The target is a transcriptional regulator from Hafnia alvei, possibly one domain of a larger protein.

Target sequence: MDLKTYLKSNRITQQQFADIVGCSQSSISSVIKGKSKFGPETAVEVAAATNYEVTPHELRPTIFIRPTDGIPEEHQNTTKEN

The site is a largely helical surface where hydrophobic side chains lie among acidic and amide groups. The binder is an antibody Fv, with each chain numbered sequentially.

Starting design: VH: QVQLQESGPGLVKPSETLSLTCTVSGGSDYGRPPAWGWIRQPPGKGLEWIGSIFRSGSADYNPSLKSRVTISVDTSKNQFSLKMNSMTAADTAVYYCARGRVYIAKGSGGFTTFAAAYWGQGTLVTVSS VL: QSALTQPPSVSGAPGQRVAISCTGSSANDEAIFYVHWYQQLPRTAPKLLIYGNKHRASGVPDRFSGSQSGTSASLVITGLQPEDEADYFCQSFDSSLGATVFGTGTKVTVL

Computed backbone of the complex, before any changes:
């Protein structure tokens, strides 16, 4: 799912998420508005913070070309109930 | 290897303020910024989360303790601290500092959990009248 | 404080399977139960075993597994070994407190 939808569905503020991933709230806002993109390292960190409900591929499809690129092996076949 | 060491007094009088420091040494950044936390365990009993703090200085506290607890971080010294006011005999416990990650509790309206991956040895704090 | 409910003790012979339940209050019956598990050997600090319901921490053997369904979570130890004798704690969010809480703890005894 996209990051905006993830934050809304989990009722997480951009400031709370910024603290969790270690970036500025303005960086989160700029990416959500489509004004900028996360760097590849930050995209992996953002994805990890969402437990990969937002993937590195969804954040940077030109860098993480396959849907599972940038996802650790132990997370790749995970469903909610597993 | 990440190592954590608690330091501070082992004995505190009732009504006084506990002040503990955790020194973090070794380890590396894992690409995701860590969070730090304080957890306590009364002798022979279970664990109680006190609070957690991010590198930014933002902190979350156990609501039952929030009115008398302050956690702070000094990244220049690789240290974080706990201050707990108005100590009573019920606060006698082993106090652990920890380093870990914060996870989002899905569907919680912004609540999080702190998974403590690295723990200090613990320091016994006795509150004695 | 509220605590997650765990059985006080479970036991098994070497090589057997044991399971430890972790049950939330009625306020945790929404699917927000994101559970961590810790092992505490005698006179030592706790050690993270499982995070996020089922993910093993670094260096944890695959005989340890976790699962979650509804307001309940389970830690399973297969191929039980003498060194697995310890106290085990679950940790999750408690919506009635608005805080992270630990379970009551389970002593695992290897017969």
């Amino acid at each position: 799912m996209d990051l905006k939808t993830y934050l809304k569905s989990n009722r997480i503020t951009q400031q709370q998420f910024a603290d969790i991933v270690g970036c500025s709230q303005s960086s989160i806002s700029s990416v959500i508005k489509g004004k900028s993109k996360f760097g590849p390292e930050t995209a992996v960190e953002v994805a990890a913070a969402t437990n990969y409900e937002v993937t590195p591929h969804e954040l940077r499809p030109t860098i993480f070309i396959r849907p599972t690129d940038g996802i650790p092996e132990e997370h790749q076949n995970t469903t909610k109930e597993n | 290897q990440v190592q954590l060491q608690e330091s501070g007094p082992g004995l505190v009088k009732p009504s006084e303020t506990l002040s503990l420091t955790c020194t973090v040494s070794g380890g590396s950044d894992y690409g995701r910024p860590p969070a730090w936390g304080w957890i306590r365990q009364p002798p022979g009993k279970g664990l109680e989360w006190i609070g957690s703090i991010f590198r930014s200085g933002s902190a979350d506290y156990n609501p039952s303790l929030k009115s008398r607890v302050t956690i702070s971080v000094d990244t220049s010294k690789n240290q974080f601290s706990l201050k707990m006011n108005s100590m009573t005999a019920a606060d006698t416990a082993v106090y652990y500092c920890a380093r870990g990650r914060v996870y989002i509790a899905k569907g919680s309206g912004g609540f999080t959990t702190f998974a403590a991956a690295y723990w200090g040895q613990g320091t016994l704090v006795t509150v004695s009248s | 404080q509220s605590a997650l409910t765990q059985p006080p003790s479970v036991s098994g012979a070497p090589g057997q399977r044991v399971a430890i339940s972790c049950t939330g209050s009625s306020a945790n019956d929404e699917a927000i139960f994101y559970v961590h598990w810790y092992q505490q050997l005698p006179r030592t600090a706790p050690k993270l075993l499982i995070y996020g319901n089922k993910h093993r921490a670094s260096g944890v053997p695959d005989r340890f597994s976790g699962s979650q369904s509804g307001t309940s979570a389970s830690l399973v130890i297969t191929g039980l070994q003498p060194e697995d004798e310890a106290d085990y704690f679950c940790q999750s969010f408690d919506s009635s407190l608005g805080a992270t809480v630990f379970g009551t703890g389970t002593k695992v005894t290897v017969l």

Initially, heavy CDR-H3 lies against target Y6, N10, I12, F17, I20 and E53. CDR-H2 meets target D19, CDR-H1 reaches target V21, E45 and A49, and the light chain contacts target N51, H75 and T78. All structures and binding effects described here come from computation rather than experiment. Each round modifies the best design so far, called the parent.

## Round 1: CDR-H3 and CDR-L2

The binder is changed by heavy G107->D/light K54->R, and predicted binding is impaired. In the parent, the heavy G107 backbone hydrogen-bonds to target N10, while light K54 rests against target T78. The variant cannot be placed reliably. Aspartate may restrict a turn that needs glycine's flexibility, but the substitutions are not tested separately.

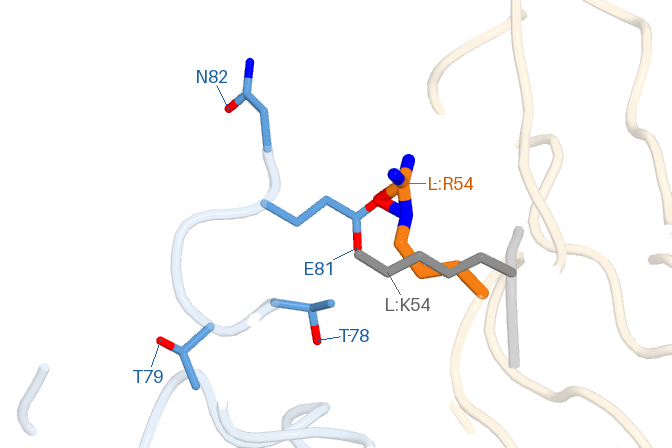
Light K54->R near target T78 and E81, with the old side chain gray, the new one orange and target residues blue. Only one of the repeated predictions is pictured each time, with dashes for its possible hydrogen bonds; some don't hold up in repeat predictions, and the text doesn't count them.

## Round 2: CDR-H2 and CDR-H3

Heavy S56->E/G110->A is a predicted regression from the parent. Heavy S56 hydrogen-bonds to target D19, and heavy G110 makes a backbone-to-backbone hydrogen bond with target N10. The variant's position is uncertain, although glutamate beside an aspartate suggests charge repulsion.

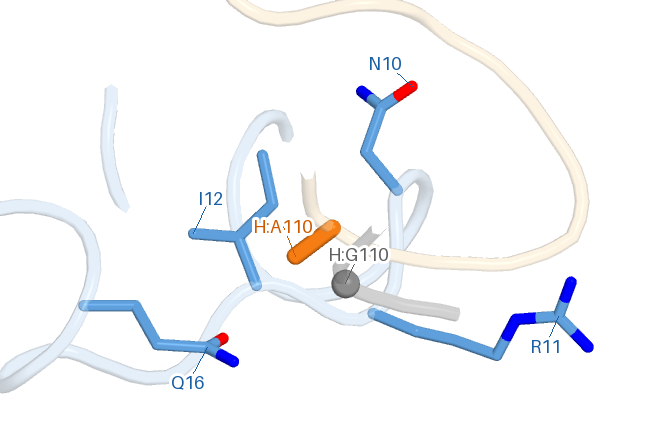
Heavy G110->A with target N10, R11, I12 and Q16.

## Round 3: CDR-H1 and CDR-H3

The heavy P33->T/I104->V/G107->S/G109->S variant shows reduced binding in the model. Heavy P33 lies against target V21 and G22, heavy I104 sits among target Y6, I12, F17 and I20, and the glycines border target N10. No dependable arrangement emerges. Reduced hydrophobic contact and a stiffer loop are both plausible causes.

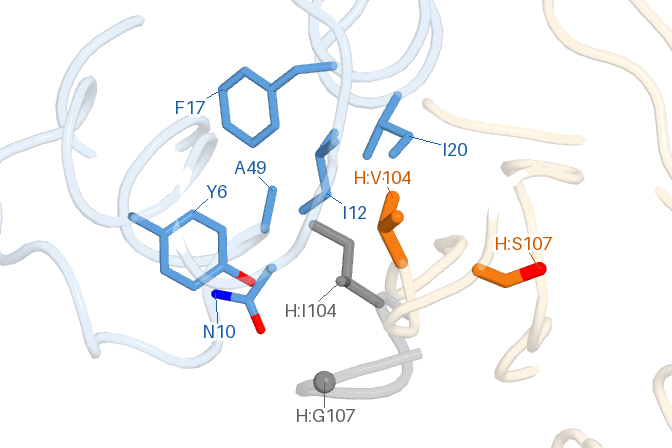
Heavy I104->V/G107->S with target Y6, N10, I12, F17, I20 and A49.

## Round 4: CDR-H1 and CDR-L1

Predicted binding after heavy R32->I/light Y34->H deteriorates. Heavy R32 lies along target E45 and A49, and light Y34 hydrogen-bonds to target N51. The new contacts cannot be established, but the shorter histidine may fail to reach the asparagine, and branched isoleucine may fit poorly.

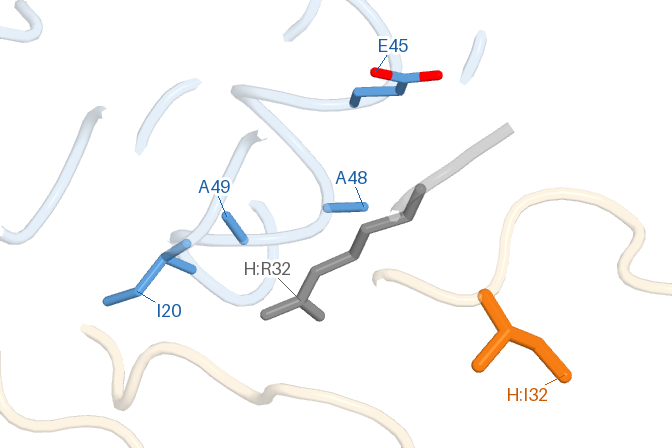
Heavy R32->I, overlaid on the parent's pose, near target E45, A48 and A49.

## Round 5: CDR-H1 and CDR-H3

With heavy R32->I/I104->V, computed binding suffers, and the complex is again poorly defined. Valine is one carbon smaller than isoleucine and may underfill the patch formed by target Y6, I12, F17 and I20. Both substitutions have now appeared in two weaker variants, though never alone.

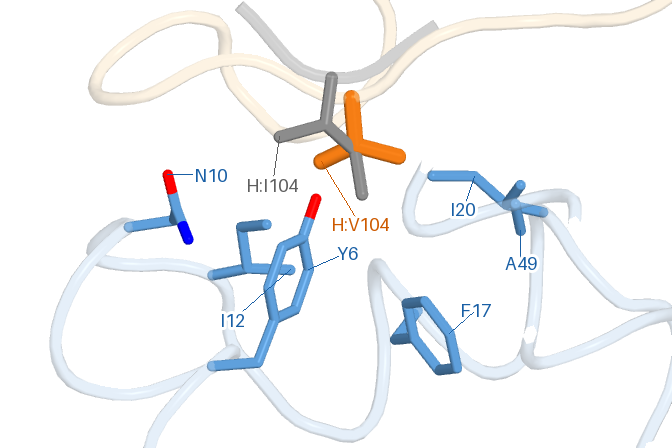
Heavy I104->V facing target Y6, I12, F17 and I20.

## Round 6: CDR-H2 and CDR-H3

The substitutions heavy S56->T/S58->L/G107->R/G109->D impair predicted binding. Both parent serines hydrogen-bond to target D19, which a leucine side chain cannot do, and both glycines lie near target N10. With two regions altered and no trustworthy placement, the cause remains open.

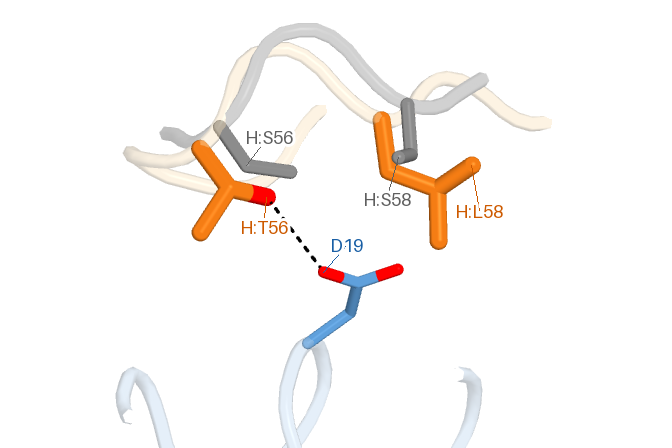
Heavy S56->T/S58->L beside target D19.

## Round 7: CDR-H1 and CDR-H2

Heavy P33->L/F54->H marks a step back in modelled binding. Heavy P33 and F54 together cover the stretch from target D19 to G22. The variant has no well-supported binding mode, perhaps because histidine is more polar than phenylalanine and leucine lacks proline's backbone constraint.

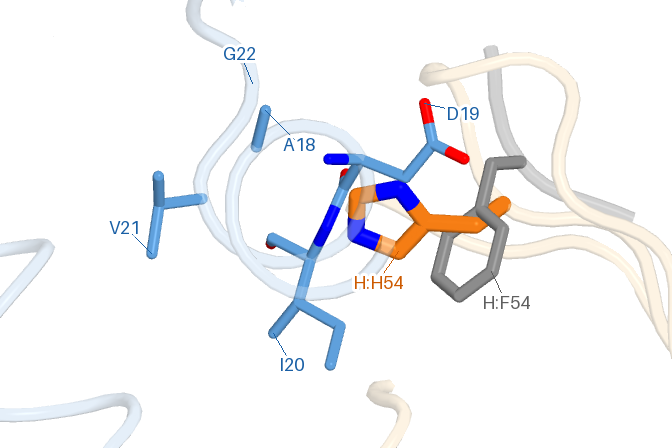
Heavy F54->H, overlaid on the parent's pose, beside target A18 through G22.

## Round 8: CDR-H1 and CDR-L2

The heavy R32->S/light H55->L variant shows greatly improved predicted binding and becomes the parent. Heavy S32 only grazes target E45 and A48, while light L55 keeps the contact with target H75 but gives up T78.

The binder also shifts. Heavy P33 leaves target G22 and gains E45, and heavy R55 forms a salt bridge with target E45 and a hydrogen bond to the V21 backbone. The earlier hydrogen bonds from heavy S56 and S58 to target D19 are lost, though both serines stay against it. Removing the long arginine may let neighboring residues settle, but the gain belongs to the pair.

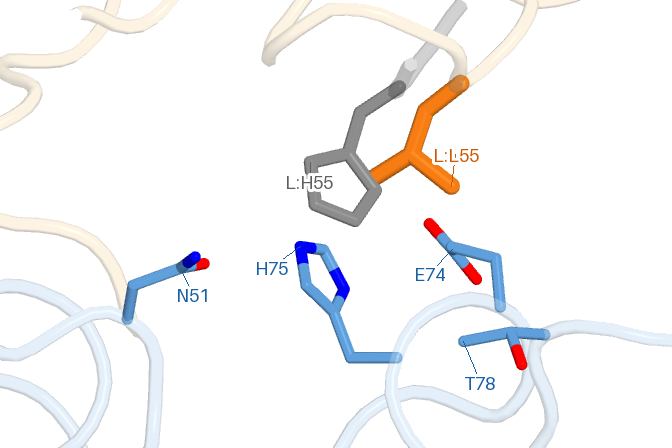
Light H55->L with target N51, E74, H75 and T78.

## Round 9: CDR-H2, CDR-H3 and CDR-L1

Predicted binding after heavy S56->Y/G107->Q/S108->Y/light Y34->N deteriorates sharply. Heavy S56 now hydrogen-bonds to the target D19 backbone, heavy G107 and S108 adjoin target N10 and R11, and light Y34 covers target N51. The variant cannot be positioned with confidence. Three small residues grow and an aromatic ring disappears, so either crowding or lost contact could contribute.

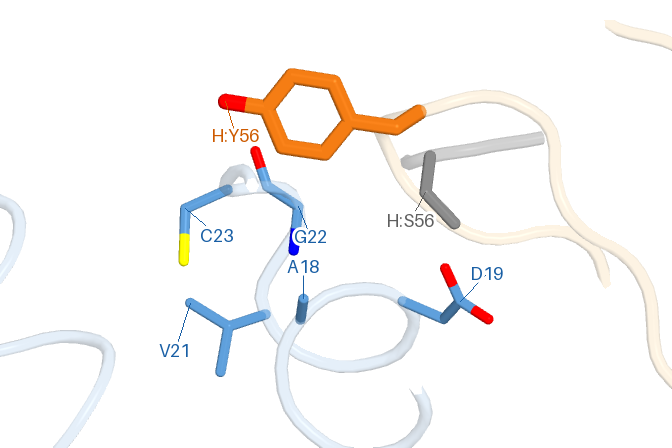
Heavy S56->Y, overlaid on the parent's pose, near target D19, V21 and G22.

## Round 10: CDR-H2

With heavy R55->G/S58->I, computed binding suffers badly. Glycine forfeits the salt bridge to target E45 and the hydrogen bond to target V21. Heavy I58 contacts target I20 as well as D19, but light Y34 loses target N51. Other gains, including a hydrogen bond from light Y51 to target H75, apparently do not compensate.

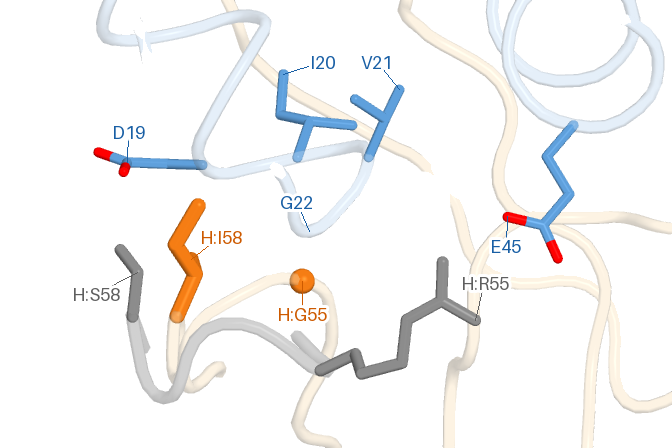
Heavy R55->G/S58->I with target D19, I20, V21, G22 and E45.

## Round 11: CDR-H3

The binder is changed by heavy Y103->R/G107->V, and a large impairment is predicted. Heavy Y103 rests on target N51, and the heavy G107 backbone hydrogen-bonds to target N10 and R11. No reliable complex results. Arginine removes an aromatic face, and branched valine may distort the turn.

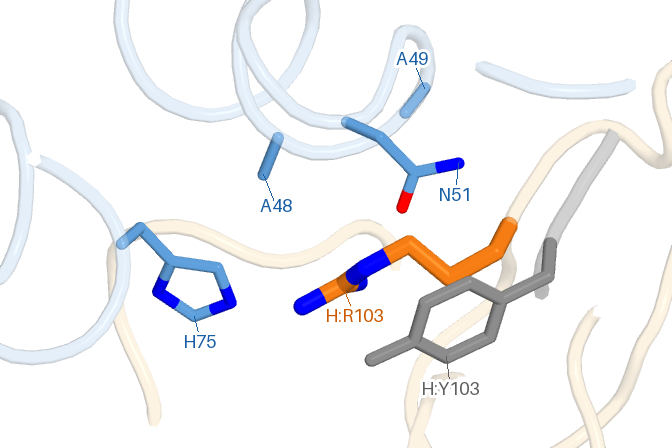
Heavy Y103->R near target A48, A49, N51 and H75.

## Round 12: CDR-H2 and CDR-H3

Heavy S56->A/G109->S is a major predicted regression, with the binder's placement unresolved. Alanine removes the hydroxyl beside target D19. Heavy G109 uses its backbone to hydrogen-bond with target N10 and Q16, a geometry that even serine might disturb.

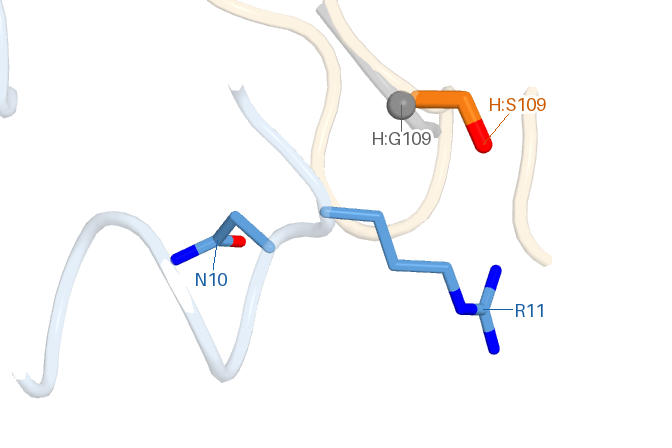
Heavy G109->S beside target N10 and R11.

## Round 13: CDR-H3

The heavy R101->Y/G110->A variant shows much weaker modelled binding. Where heavy R101 only brushes target H75, tyrosine lies against it and hydrogen-bonds to target E74. Heavy A110 just reaches target Q16. However, the binder moves: heavy P33 loses target V21 and E45, and heavy R55 loses its hydrogen bond to target V21. The local gain seems to come at the expense of contacts elsewhere.

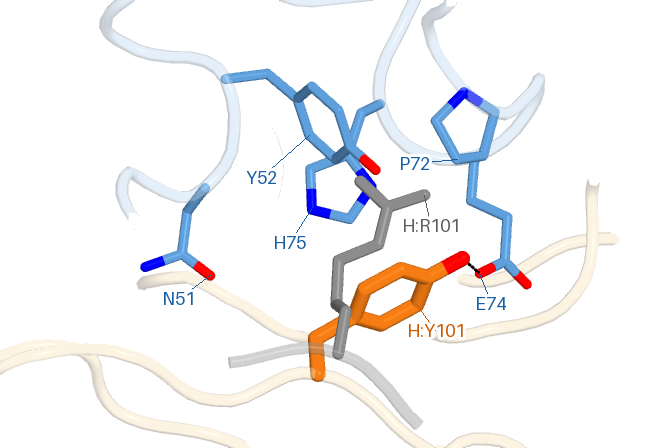
Heavy R101->Y near target E74 and H75, with the parent overlaid on the new pose.

## Round 14: CDR-H1 and CDR-H3

Predicted binding after heavy P34->V/G110->A improves, and this variant becomes the parent. Heavy A110 nestles against target I12 and Q16, which glycine only skims. Heavy P33 gains target A48, heavy I104 trades target I12 for A49, and heavy G109 loses its hydrogen bond to target Q16.

Heavy position 34 makes no persistent target contact before or after, so any effect is presumably through loop shape. Since heavy G110->A also appears in the weaker variants of rounds 2 and 13, its value seems to depend on context.

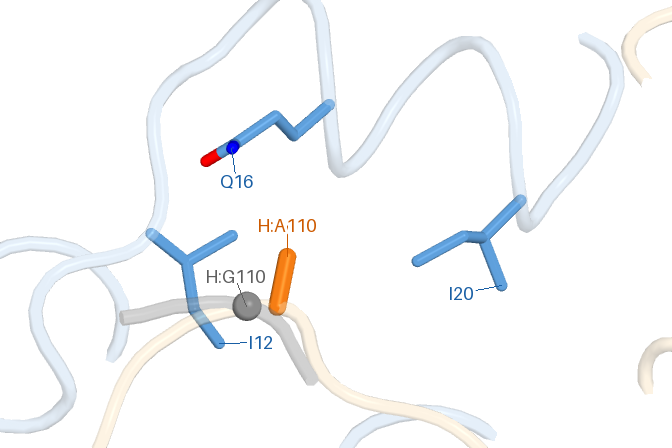
Heavy G110->A with target I12, Q16 and I20.

## Round 15: CDR-H2 and CDR-H3

With heavy A59->P/Y103->W, computed binding suffers greatly. Tryptophan contacts target N51 more fully than this parent's tyrosine, and heavy I104 regains target I12. Yet heavy P33 loses target V21, light Y34 its hydrogen bond to target N51, and light L55 its contact with target H75. Heavy P59 has no lasting target contact but could reshape CDR-H2; the larger ring could also displace its neighbors.

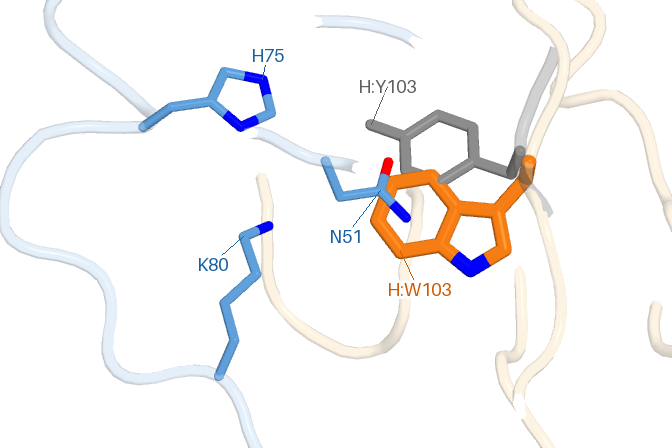
Heavy Y103->W with target N51, H75 and K80.

## Round 16: CDR-H2 and CDR-H3

The substitutions heavy S56->D/G109->S severely impair predicted binding and leave no credible placement. Aspartate puts a negative charge where serine hydrogen-bonds to the target D19 backbone, echoing round 2. Heavy G109->S again alters a residue whose backbone pairs with target N10. Either could be responsible.

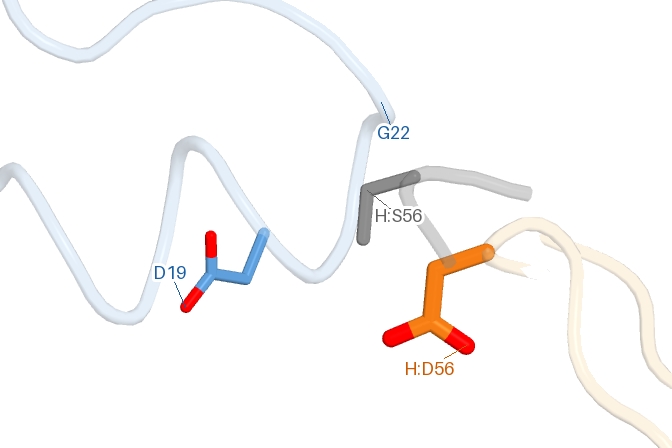
Heavy S56->D near target D19 and G22.

## Round 17: CDR-H2 and CDR-H3

Heavy R55->K/Y103->W falls far behind the parent in modelled binding. Lysine keeps the positive charge but not the salt bridge to target E45. Heavy W103 lies against target N51 and H75, while heavy I104 exchanges target A49 for I12. The added aromatic contact may be too little to offset the lost ion pair.

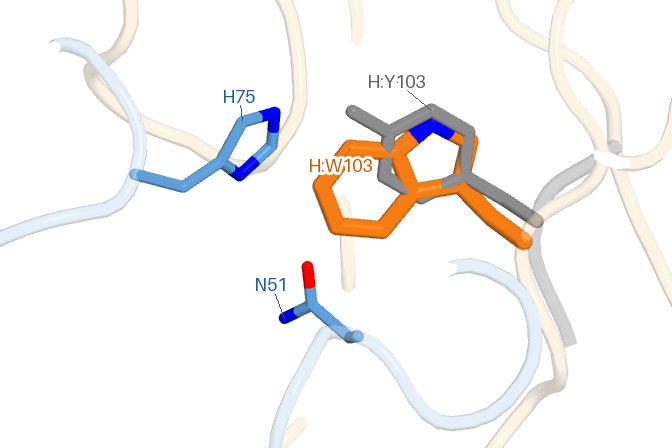
Heavy Y103->W with target N51 and H75.

## Round 18: CDR-H2, CDR-H3 and CDR-L1

The heavy R55->K/Y103->W/T112->I/light I32->V variant shows improved predicted binding and replaces the parent. The salt bridge to target E45 is again absent, but heavy W103 now covers target A49 and N51. Heavy I112 replaces threonine against target I20, which heavy P33 also reaches and heavy V102 leaves. Heavy I104 recovers target I12.

The only additions to round 17 are heavy T112->I and light I32->V, so together they reverse its outcome. Heavy I112 is the likelier contributor, since it offers a fully nonpolar side chain to target I20, whereas light V32 makes no sustained target contact.

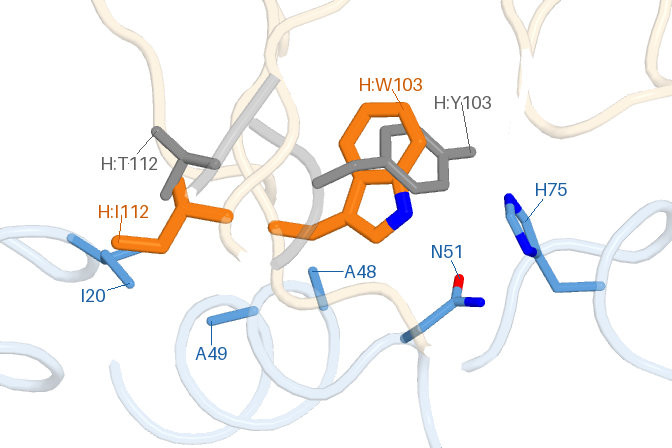
Heavy Y103->W/T112->I with target I20, A48, A49, N51 and H75.

## What the target favors

The round 18 design is the best overall, with a confidently modelled interface and much stronger predicted binding than the start. It carries heavy R32->S/P34->V/R55->K/Y103->W/G110->A/T112->I and light I32->V/H55->L.

Final design: VH: QVQLQESGPGLVKPSETLSLTCTVSGGSDYGSPVAWGWIRQPPGKGLEWIGSIFKSGSADYNPSLKSRVTISVDTSKNQFSLKMNSMTAADTAVYYCARGRVWIAKGSGAFITFAAAYWGQGTLVTVSS VL: QSALTQPPSVSGAPGQRVAISCTGSSANDEAVFYVHWYQQLPRTAPKLLIYGNKLRASGVPDRFSGSQSGTSASLVITGLQPEDEADYFCQSFDSSLGATVFGTGTKVTVL

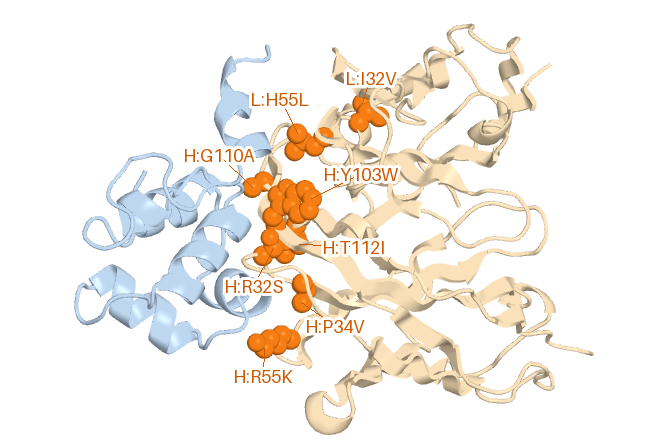
The final complex, with the target pale blue, the binder pale orange and side chains differing from the start as orange spheres.

The predictions favor a hydrophobic center. Heavy I104 covers target Y6, I12, F17 and I20, heavy I112 adjoins target I20, and heavy P33 spans target I20, V21, E45, A48 and A49, with a small serine preceding it. An aromatic residue at heavy 103 suits target A49 and N51, although tryptophan appears in an improved design only alongside heavy I112 and light V32.

Around this center, the favored design places heavy F54, S56 and S58 against target D19, light Y34 at target N51 and light L55 at target H75. Heavy K106 and light K54 form salt bridges with target E53 and E81, respectively. The bridge from heavy 55 to target E45 can be spared in this setting.

The predictions argue against acidic residues facing target D19, shortening heavy I104, replacing heavy G107 or G109 near target N10, and peripheral contacts that pull heavy P33 off the target. Because every variant combines substitutions, these cautions are inferences from combinations.